The starting design is an antibody Fv modelled against a carrier domain of linear gramicidin synthase subunit C from Brevibacillus parabrevis. All structures and binding effects here come from calculation, not experiment.

Target: EPRNQAEELIASIWSQVLGVEKVGIHDNFFELGGHSLLATRVISRLREVFGVEQSVRSIFEHPTIDAWSEQTAALQ

Starting design: VH: QVQLVQSGAEVKKPGSSVKVSCKASGGTFSNAEVSWVRQAPGQGLEYLGWIVTLNGGTKYNEKFKGRVTITADKSTSTAYMELSSLRSEDTAVYYCARDLDIYDPDDFLKYWGQGTMVTVSS VL: DVVMTQSPLSLPVTLGQPASISCRSSQSLYFDPDDDLLYWFQQRPGQSPRRLIYKASNRSSGVPDRFSGSGSGTDFTLKISRVEAEDVGVYYCMQALHTPLTFGQGTKLEIK

Numbering runs sequentially along each chain, not by an antibody scheme. The two chains meet over target H35, S36 and L37, where heavy-chain E33 supplies hydrogen bonds and heavy-chain P105 and F108 supply nonpolar surface. On one side, CDR-H2 and CDR-H3 cover target F30, R57 and F60. On the other, CDR-L1 reaches target L38, R41 and R45. This design is the current lead until a mutant displaces it.

## Mutant 1: heavy-chain E33H, G57N, Y103Q

Together, heavy-chain E33H, G57N and Y103Q are predicted to impair binding. In the current lead, E33 hydrogen-bonds to the side chain and backbone of target S36, G57 grazes target N28 and E31, and Y103 rests against target R57. Histidine may replace the carboxylate poorly, but the mutant has no reliable pose in which to check.

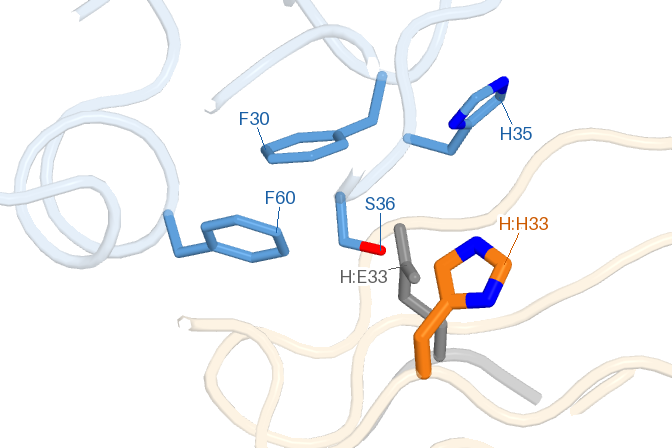
Heavy-chain E33H near target F30, H35, S36 and F60, with the old side chain gray, the new one orange and target residues blue. The close-ups each come from a single predicted structure, whose polar contacts are dashed; the text goes by what most predictions agree on, which may be fewer bonds.

## Mutant 2: heavy-chain K59L

Heavy-chain K59L, in CDR-H2, is predicted to be tolerated, with no clear gain. Leucine lies against target G33 as lysine does, suggesting that the charge is dispensable. Nearby, the backbone of heavy-chain T58 gains a hydrogen bond to target E31, while heavy-chain N55 loses contact with target F30. The current lead keeps its lysine.

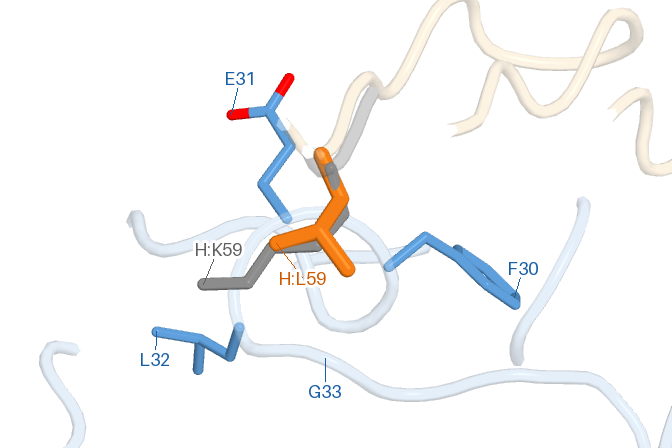
Heavy-chain K59L beside target F30, E31, L32 and G33.

## Mutant 3: heavy-chain G57T, I102L; light-chain D32Y

Predicted affinity decreases with heavy-chain G57T and I102L plus light-chain D32Y. Before mutation, G57 skims the target, I102 touches target F60, and D32 forms salt bridges with target R41 and R45. The new pose is uncertain. A neutral tyrosine cannot keep those charge pairs, a plausible cost, though either heavy-chain change could contribute.

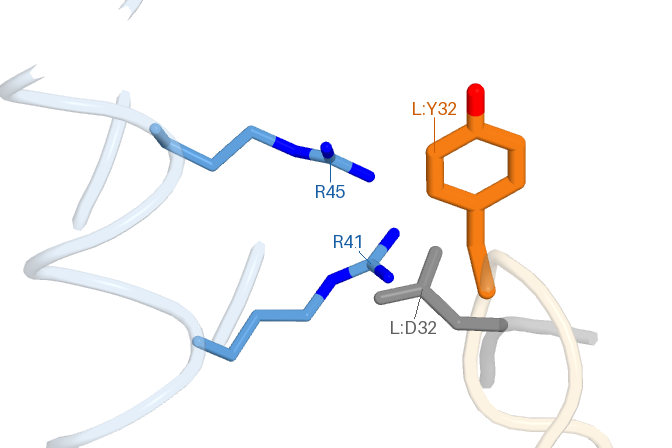
Light-chain D32Y, laid onto the current lead's pose, with target R41 and R45.

## Mutant 4: heavy-chain F108Q

The calculation disfavors heavy-chain F108Q. This CDR-H3 phenylalanine sits against target H35 and L37, in the middle of the site. The mutant cannot be placed with confidence, but a polar amide is probably a poor substitute for a ring covering histidine and leucine side chains.

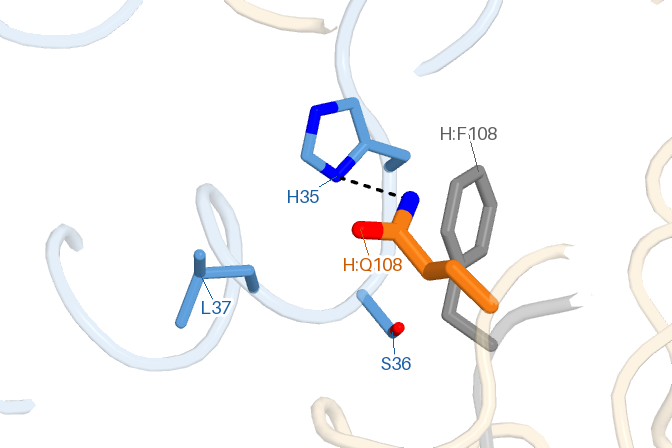
Heavy-chain F108Q with target H35, S36 and L37.

## Mutant 5: heavy-chain E33Y, I102W, Y103E

Combining heavy-chain E33Y, I102W and Y103E is predicted to be damaging. The original residues engage target S36, F60 and R57, respectively. Glutamate near an arginine looks reasonable, but there is no dependable pose to show a salt bridge. Losing the carboxylate at position 33, or accommodating the added rings, may outweigh any attraction.

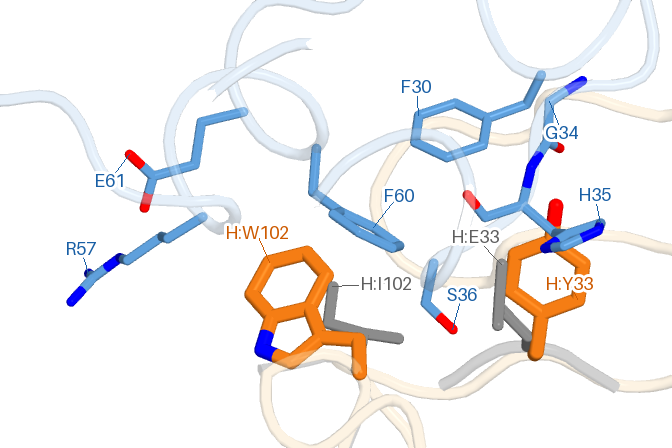
Heavy-chain E33Y and I102W among target residues including H35, S36, R57 and F60.

## Mutant 6: heavy-chain L54W, N55K, T58Y

Heavy-chain L54W, N55K and T58Y lower predicted affinity. Within CDR-H2, L54 contacts target F60 and E61, while T58 only brushes target F30 and E31. N55 nestles against target F30 and P63 and hydrogen-bonds to the backbone of target F60. Every replacement is larger, so crowding is possible, although the resulting geometry is unresolved.

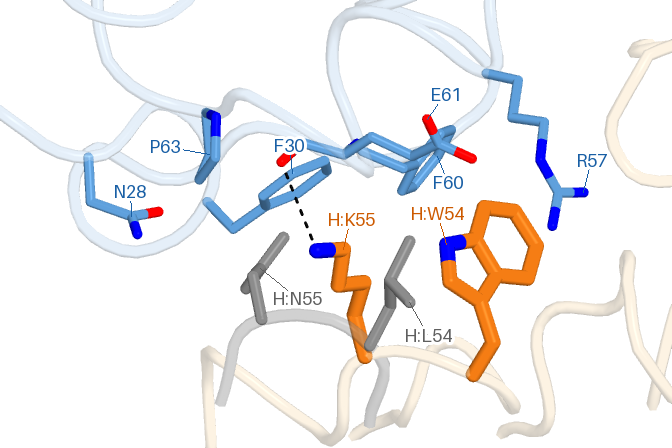
Heavy-chain N55K and L54W near target F30, F60, E61 and P63.

## Mutant 7: heavy-chain W50R, F108M

With heavy-chain W50R and F108M, predicted affinity is essentially unchanged. Tryptophan covers target G33, G34 and H35, whereas arginine touches target F30 and hydrogen-bonds to the backbone of target F30 and G34. Methionine keeps the contact with target H35 but not L37, and heavy-chain E33 lets go of target S36. The new bonds may offset these losses. Neither mutation is carried forward.

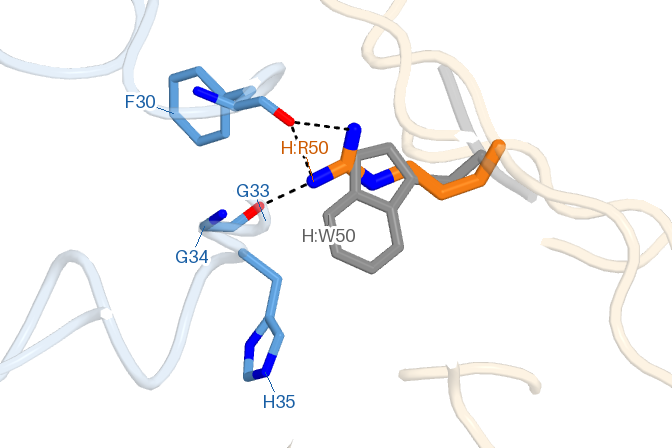
Heavy-chain W50R with target F30, G33, G34 and H35.

## Mutant 8: heavy-chain V52L, P105V

The pairing of heavy-chain V52L and P105V is disfavored by the calculation. V52 ordinarily meets target F30, and P105 lies on target S36 and L37. Both replacements remain hydrophobic, which points to shape or to the loss of proline's restraint on CDR-H3. Without a trustworthy pose, either explanation is tentative.

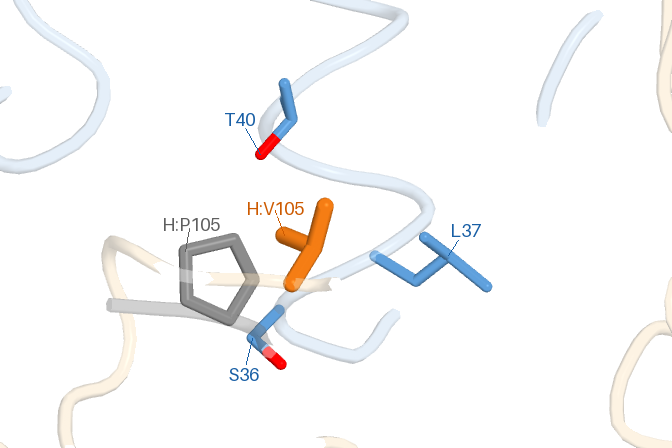
Heavy-chain P105V beside target S36, L37 and T40.

## Mutant 9: heavy-chain E33Q, G57Y, F108N

Heavy-chain E33Q, G57Y and F108N are jointly predicted to impair binding. They neutralize the partner of target S36, add a ring where glycine skirts target N28 and E31, and replace the phenylalanine on target H35 and L37 with an amide. No convincing pose emerges. The last change recalls F108Q, but its share cannot be separated.

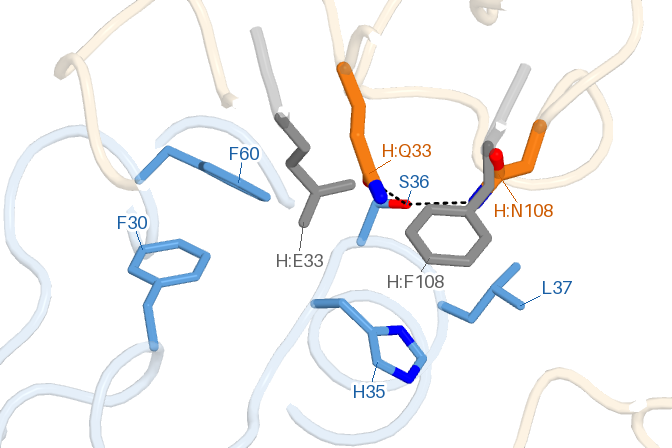
Heavy-chain E33Q and F108N around target H35, S36 and L37.

## Mutant 10: light-chain F31W, L37V

Light-chain F31W and L37V decrease predicted affinity. In CDR-L1, F31 fits against target V17, L38 and R41, with its backbone hydrogen-bonded to that arginine, while light-chain L37 meets the target's own L37. Enlarging one side chain and shortening the other may spoil this largely nonpolar fit, though the mutant's placement is unclear.

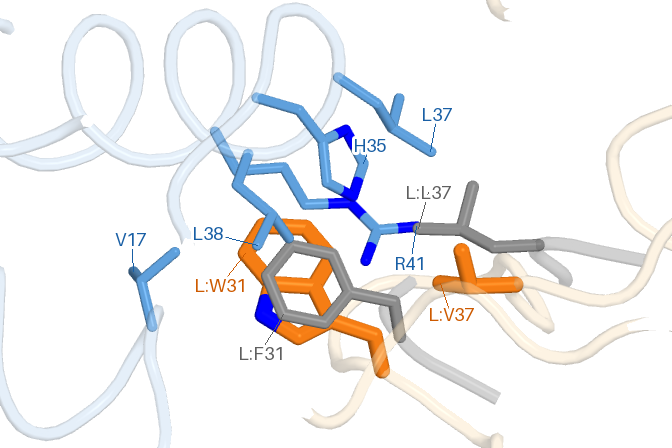
Light-chain F31W and L37V with target V17, H35, L37, L38 and R41.

## Mutant 11: heavy-chain F108T

On its own, heavy-chain F108T is predicted to be damaging. Threonine is short and partly polar, and probably cannot span target H35 and L37 as phenylalanine does; the model leaves its contacts undetermined. Given that methionine is tolerated alongside heavy-chain W50R, the position seems to prefer a sizeable hydrophobic group. The starting design remains the current lead.

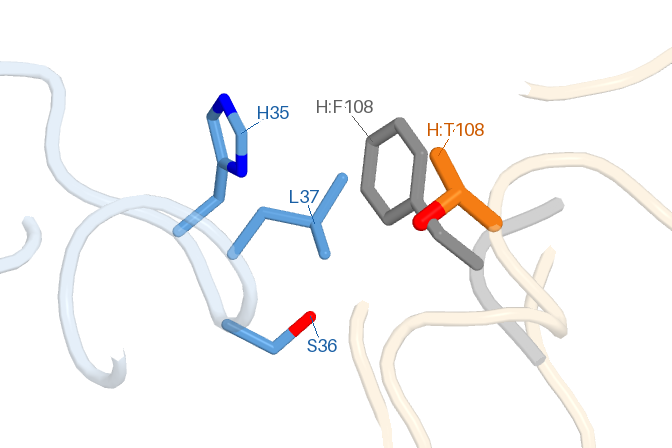
Heavy-chain F108T near target H35, S36 and L37.

## Mutant 12: heavy-chain I102Y, Y103M

Together, heavy-chain I102Y and Y103M are predicted to improve binding. Tyrosine at 102 retains isoleucine's contact with target F60 and also reaches target R57. Methionine at 103 stays on target R57 and adds target V56. A broad ring beside a flexible side chain may follow this helix more closely, although neither mutation is tested alone. Both enter the current lead.

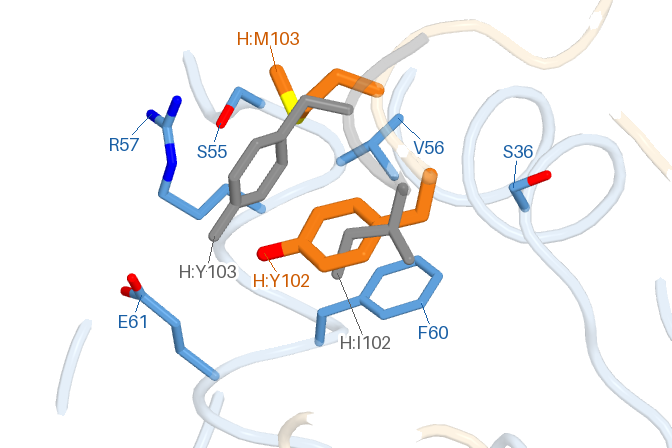
Heavy-chain I102Y and Y103M among target residues including V56, R57 and F60.

## Mutant 13: heavy-chain F108T; light-chain T99S

Predicted affinity decreases sharply with heavy-chain F108T and light-chain T99S. In the current lead, F108 rests on target H35, and T99 makes only glancing contact with target G33. The mutant has no settled pose. F108T is the natural suspect, being disfavored alone, but the larger penalty could reflect T99S or the altered CDR-H3.

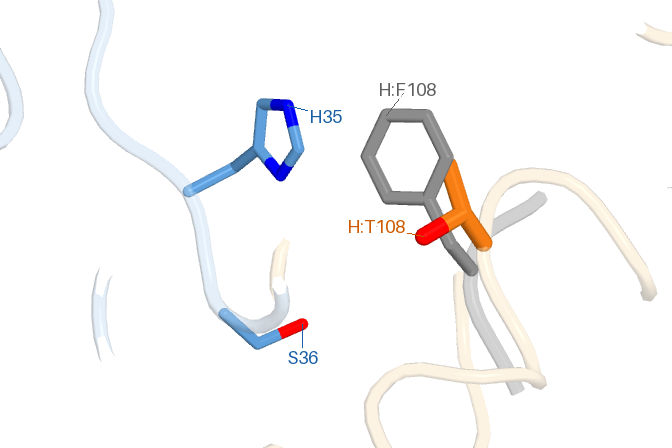
Heavy-chain F108T beside target H35 and S36.

## Mutant 14: heavy-chain N55F, Y102A

The calculation disfavors heavy-chain N55F with Y102A. Phenylalanine lacks the amide with which N55 can bond to the backbone of target F60, and alanine is presumably too small to cover target R57 and F60 as tyrosine does. Either loss could matter, and the modelled complex is too uncertain to say more.

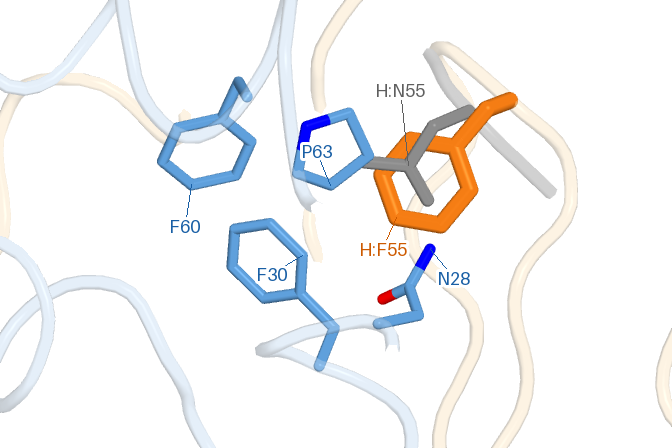
Heavy-chain N55F with target N28, F30, F60 and P63.

## Mutant 15: heavy-chain W50L; light-chain F31D

Heavy-chain W50L plus light-chain F31D is predicted to be severely damaging. In the current lead, W50 covers target G33 to H35 and hydrogen-bonds to the backbone of target F30. Unlike tryptophan or arginine, leucine has no side-chain donor. Aspartate might attract target R41, but it removes the ring lying on target V17 and L38. Both costs are inferred, since no reliable pose results.

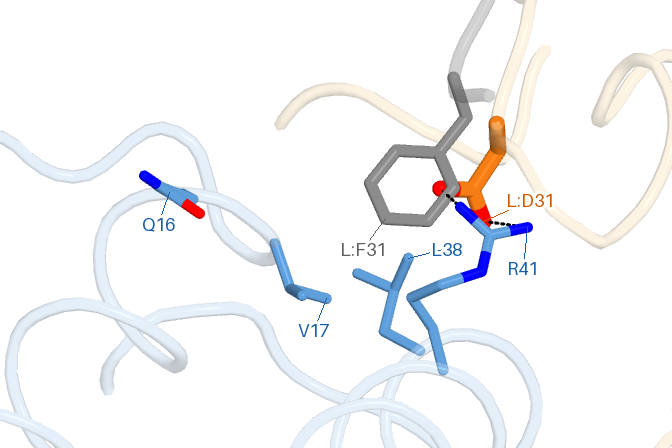
Light-chain F31D near target Q16, V17, L38 and R41.

## Mutant 16: light-chain A96L

Light-chain A96L, in CDR-L3, greatly increases predicted affinity. Its backbone hydrogen-bonds to target H35 before and after, and leucine adds no direct contact. Elsewhere, heavy-chain P105 reaches target T40 and light-chain T99 settles onto target G33, while heavy-chain E33 loses contact with target H35. The larger side chain may adjust how the loops sit, but the contacts do not explain so large an effect. The current lead takes on A96L.

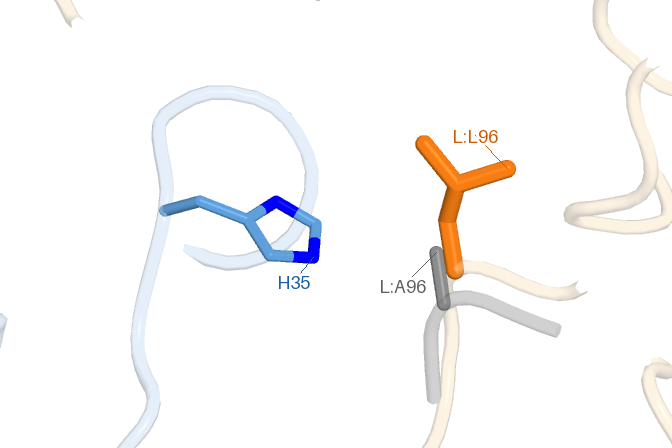
Light-chain A96L beside target H35.

## Mutant 17: heavy-chain T53V, L54I; light-chain D35E

Heavy-chain T53V and L54I with light-chain D35E are predicted to be advantageous. Isoleucine at 54 keeps leucine's contact with target F60 and drops that with target E61. The other two positions have no persistent target contact before or after. The contacts therefore leave the gain unexplained, and no single mutation can take the credit. All three are carried forward.

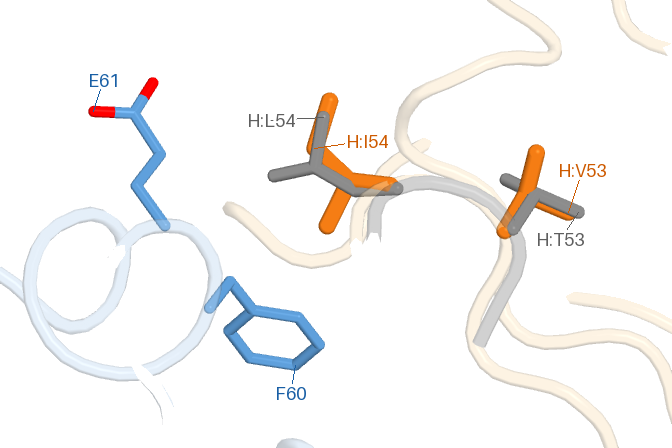
Heavy-chain L54I and T53V with target F60 and E61.

## The final design

Mutant 17 is the best overall, with a confidently modelled interface and predicted binding far better than that of the starting design. It carries heavy-chain T53V, L54I, I102Y and Y103M, and light-chain D35E and A96L.

Final design: VH: QVQLVQSGAEVKKPGSSVKVSCKASGGTFSNAEVSWVRQAPGQGLEYLGWIVVINGGTKYNEKFKGRVTITADKSTSTAYMELSSLRSEDTAVYYCARDLDYMDPDDFLKYWGQGTMVTVSS VL: DVVMTQSPLSLPVTLGQPASISCRSSQSLYFDPDEDLLYWFQQRPGQSPRRLIYKASNRSSGVPDRFSGSGSGTDFTLKISRVEAEDVGVYYCMQLLHTPLTFGQGTKLEIK

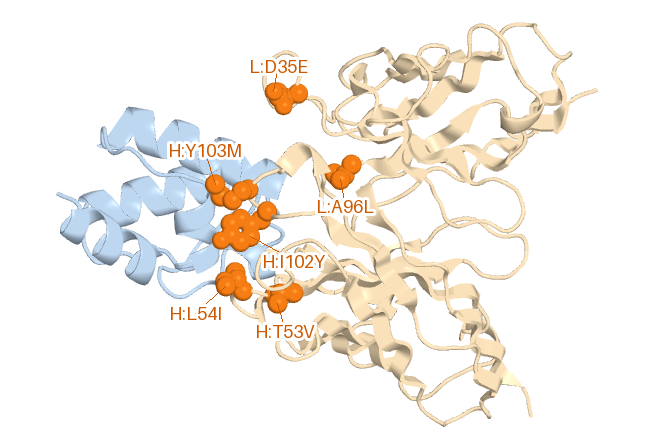
The whole final complex, with the target pale blue, the binder pale orange and side chains that differ from the start as orange spheres.

## What this target wants from a binder

At the centre, the predictions favor hydrophobic cover for target H35 and L37, provided by heavy-chain F108 and P105 and light-chain L37, next to heavy-chain E33 as a hydrogen-bond acceptor for target S36. Leucine at light-chain 96 gives the one predicted gain traceable to a single mutation, perhaps indirectly.

Over target R57 and F60, the calculation favors tyrosine and methionine as a pair at heavy-chain 102 and 103. The preferred CDR-H2 has aliphatic residues at heavy-chain 52 and 54 against target F30 and F60, with W50 and N55 hydrogen-bonding to the target backbone. Leucine is tolerated at heavy-chain 59, as is arginine at 50 when paired with methionine at 108. On the opposite flank, the favored designs keep light-chain F31 on target L38 and an acidic light-chain D32 facing target R41.

The clearest thing to avoid is a smaller, polar side chain at heavy-chain 108. The predictions also discourage replacing heavy-chain E33, N55 or P105, or light-chain F31 or D32, though those warnings rest on mutants with several changes at once.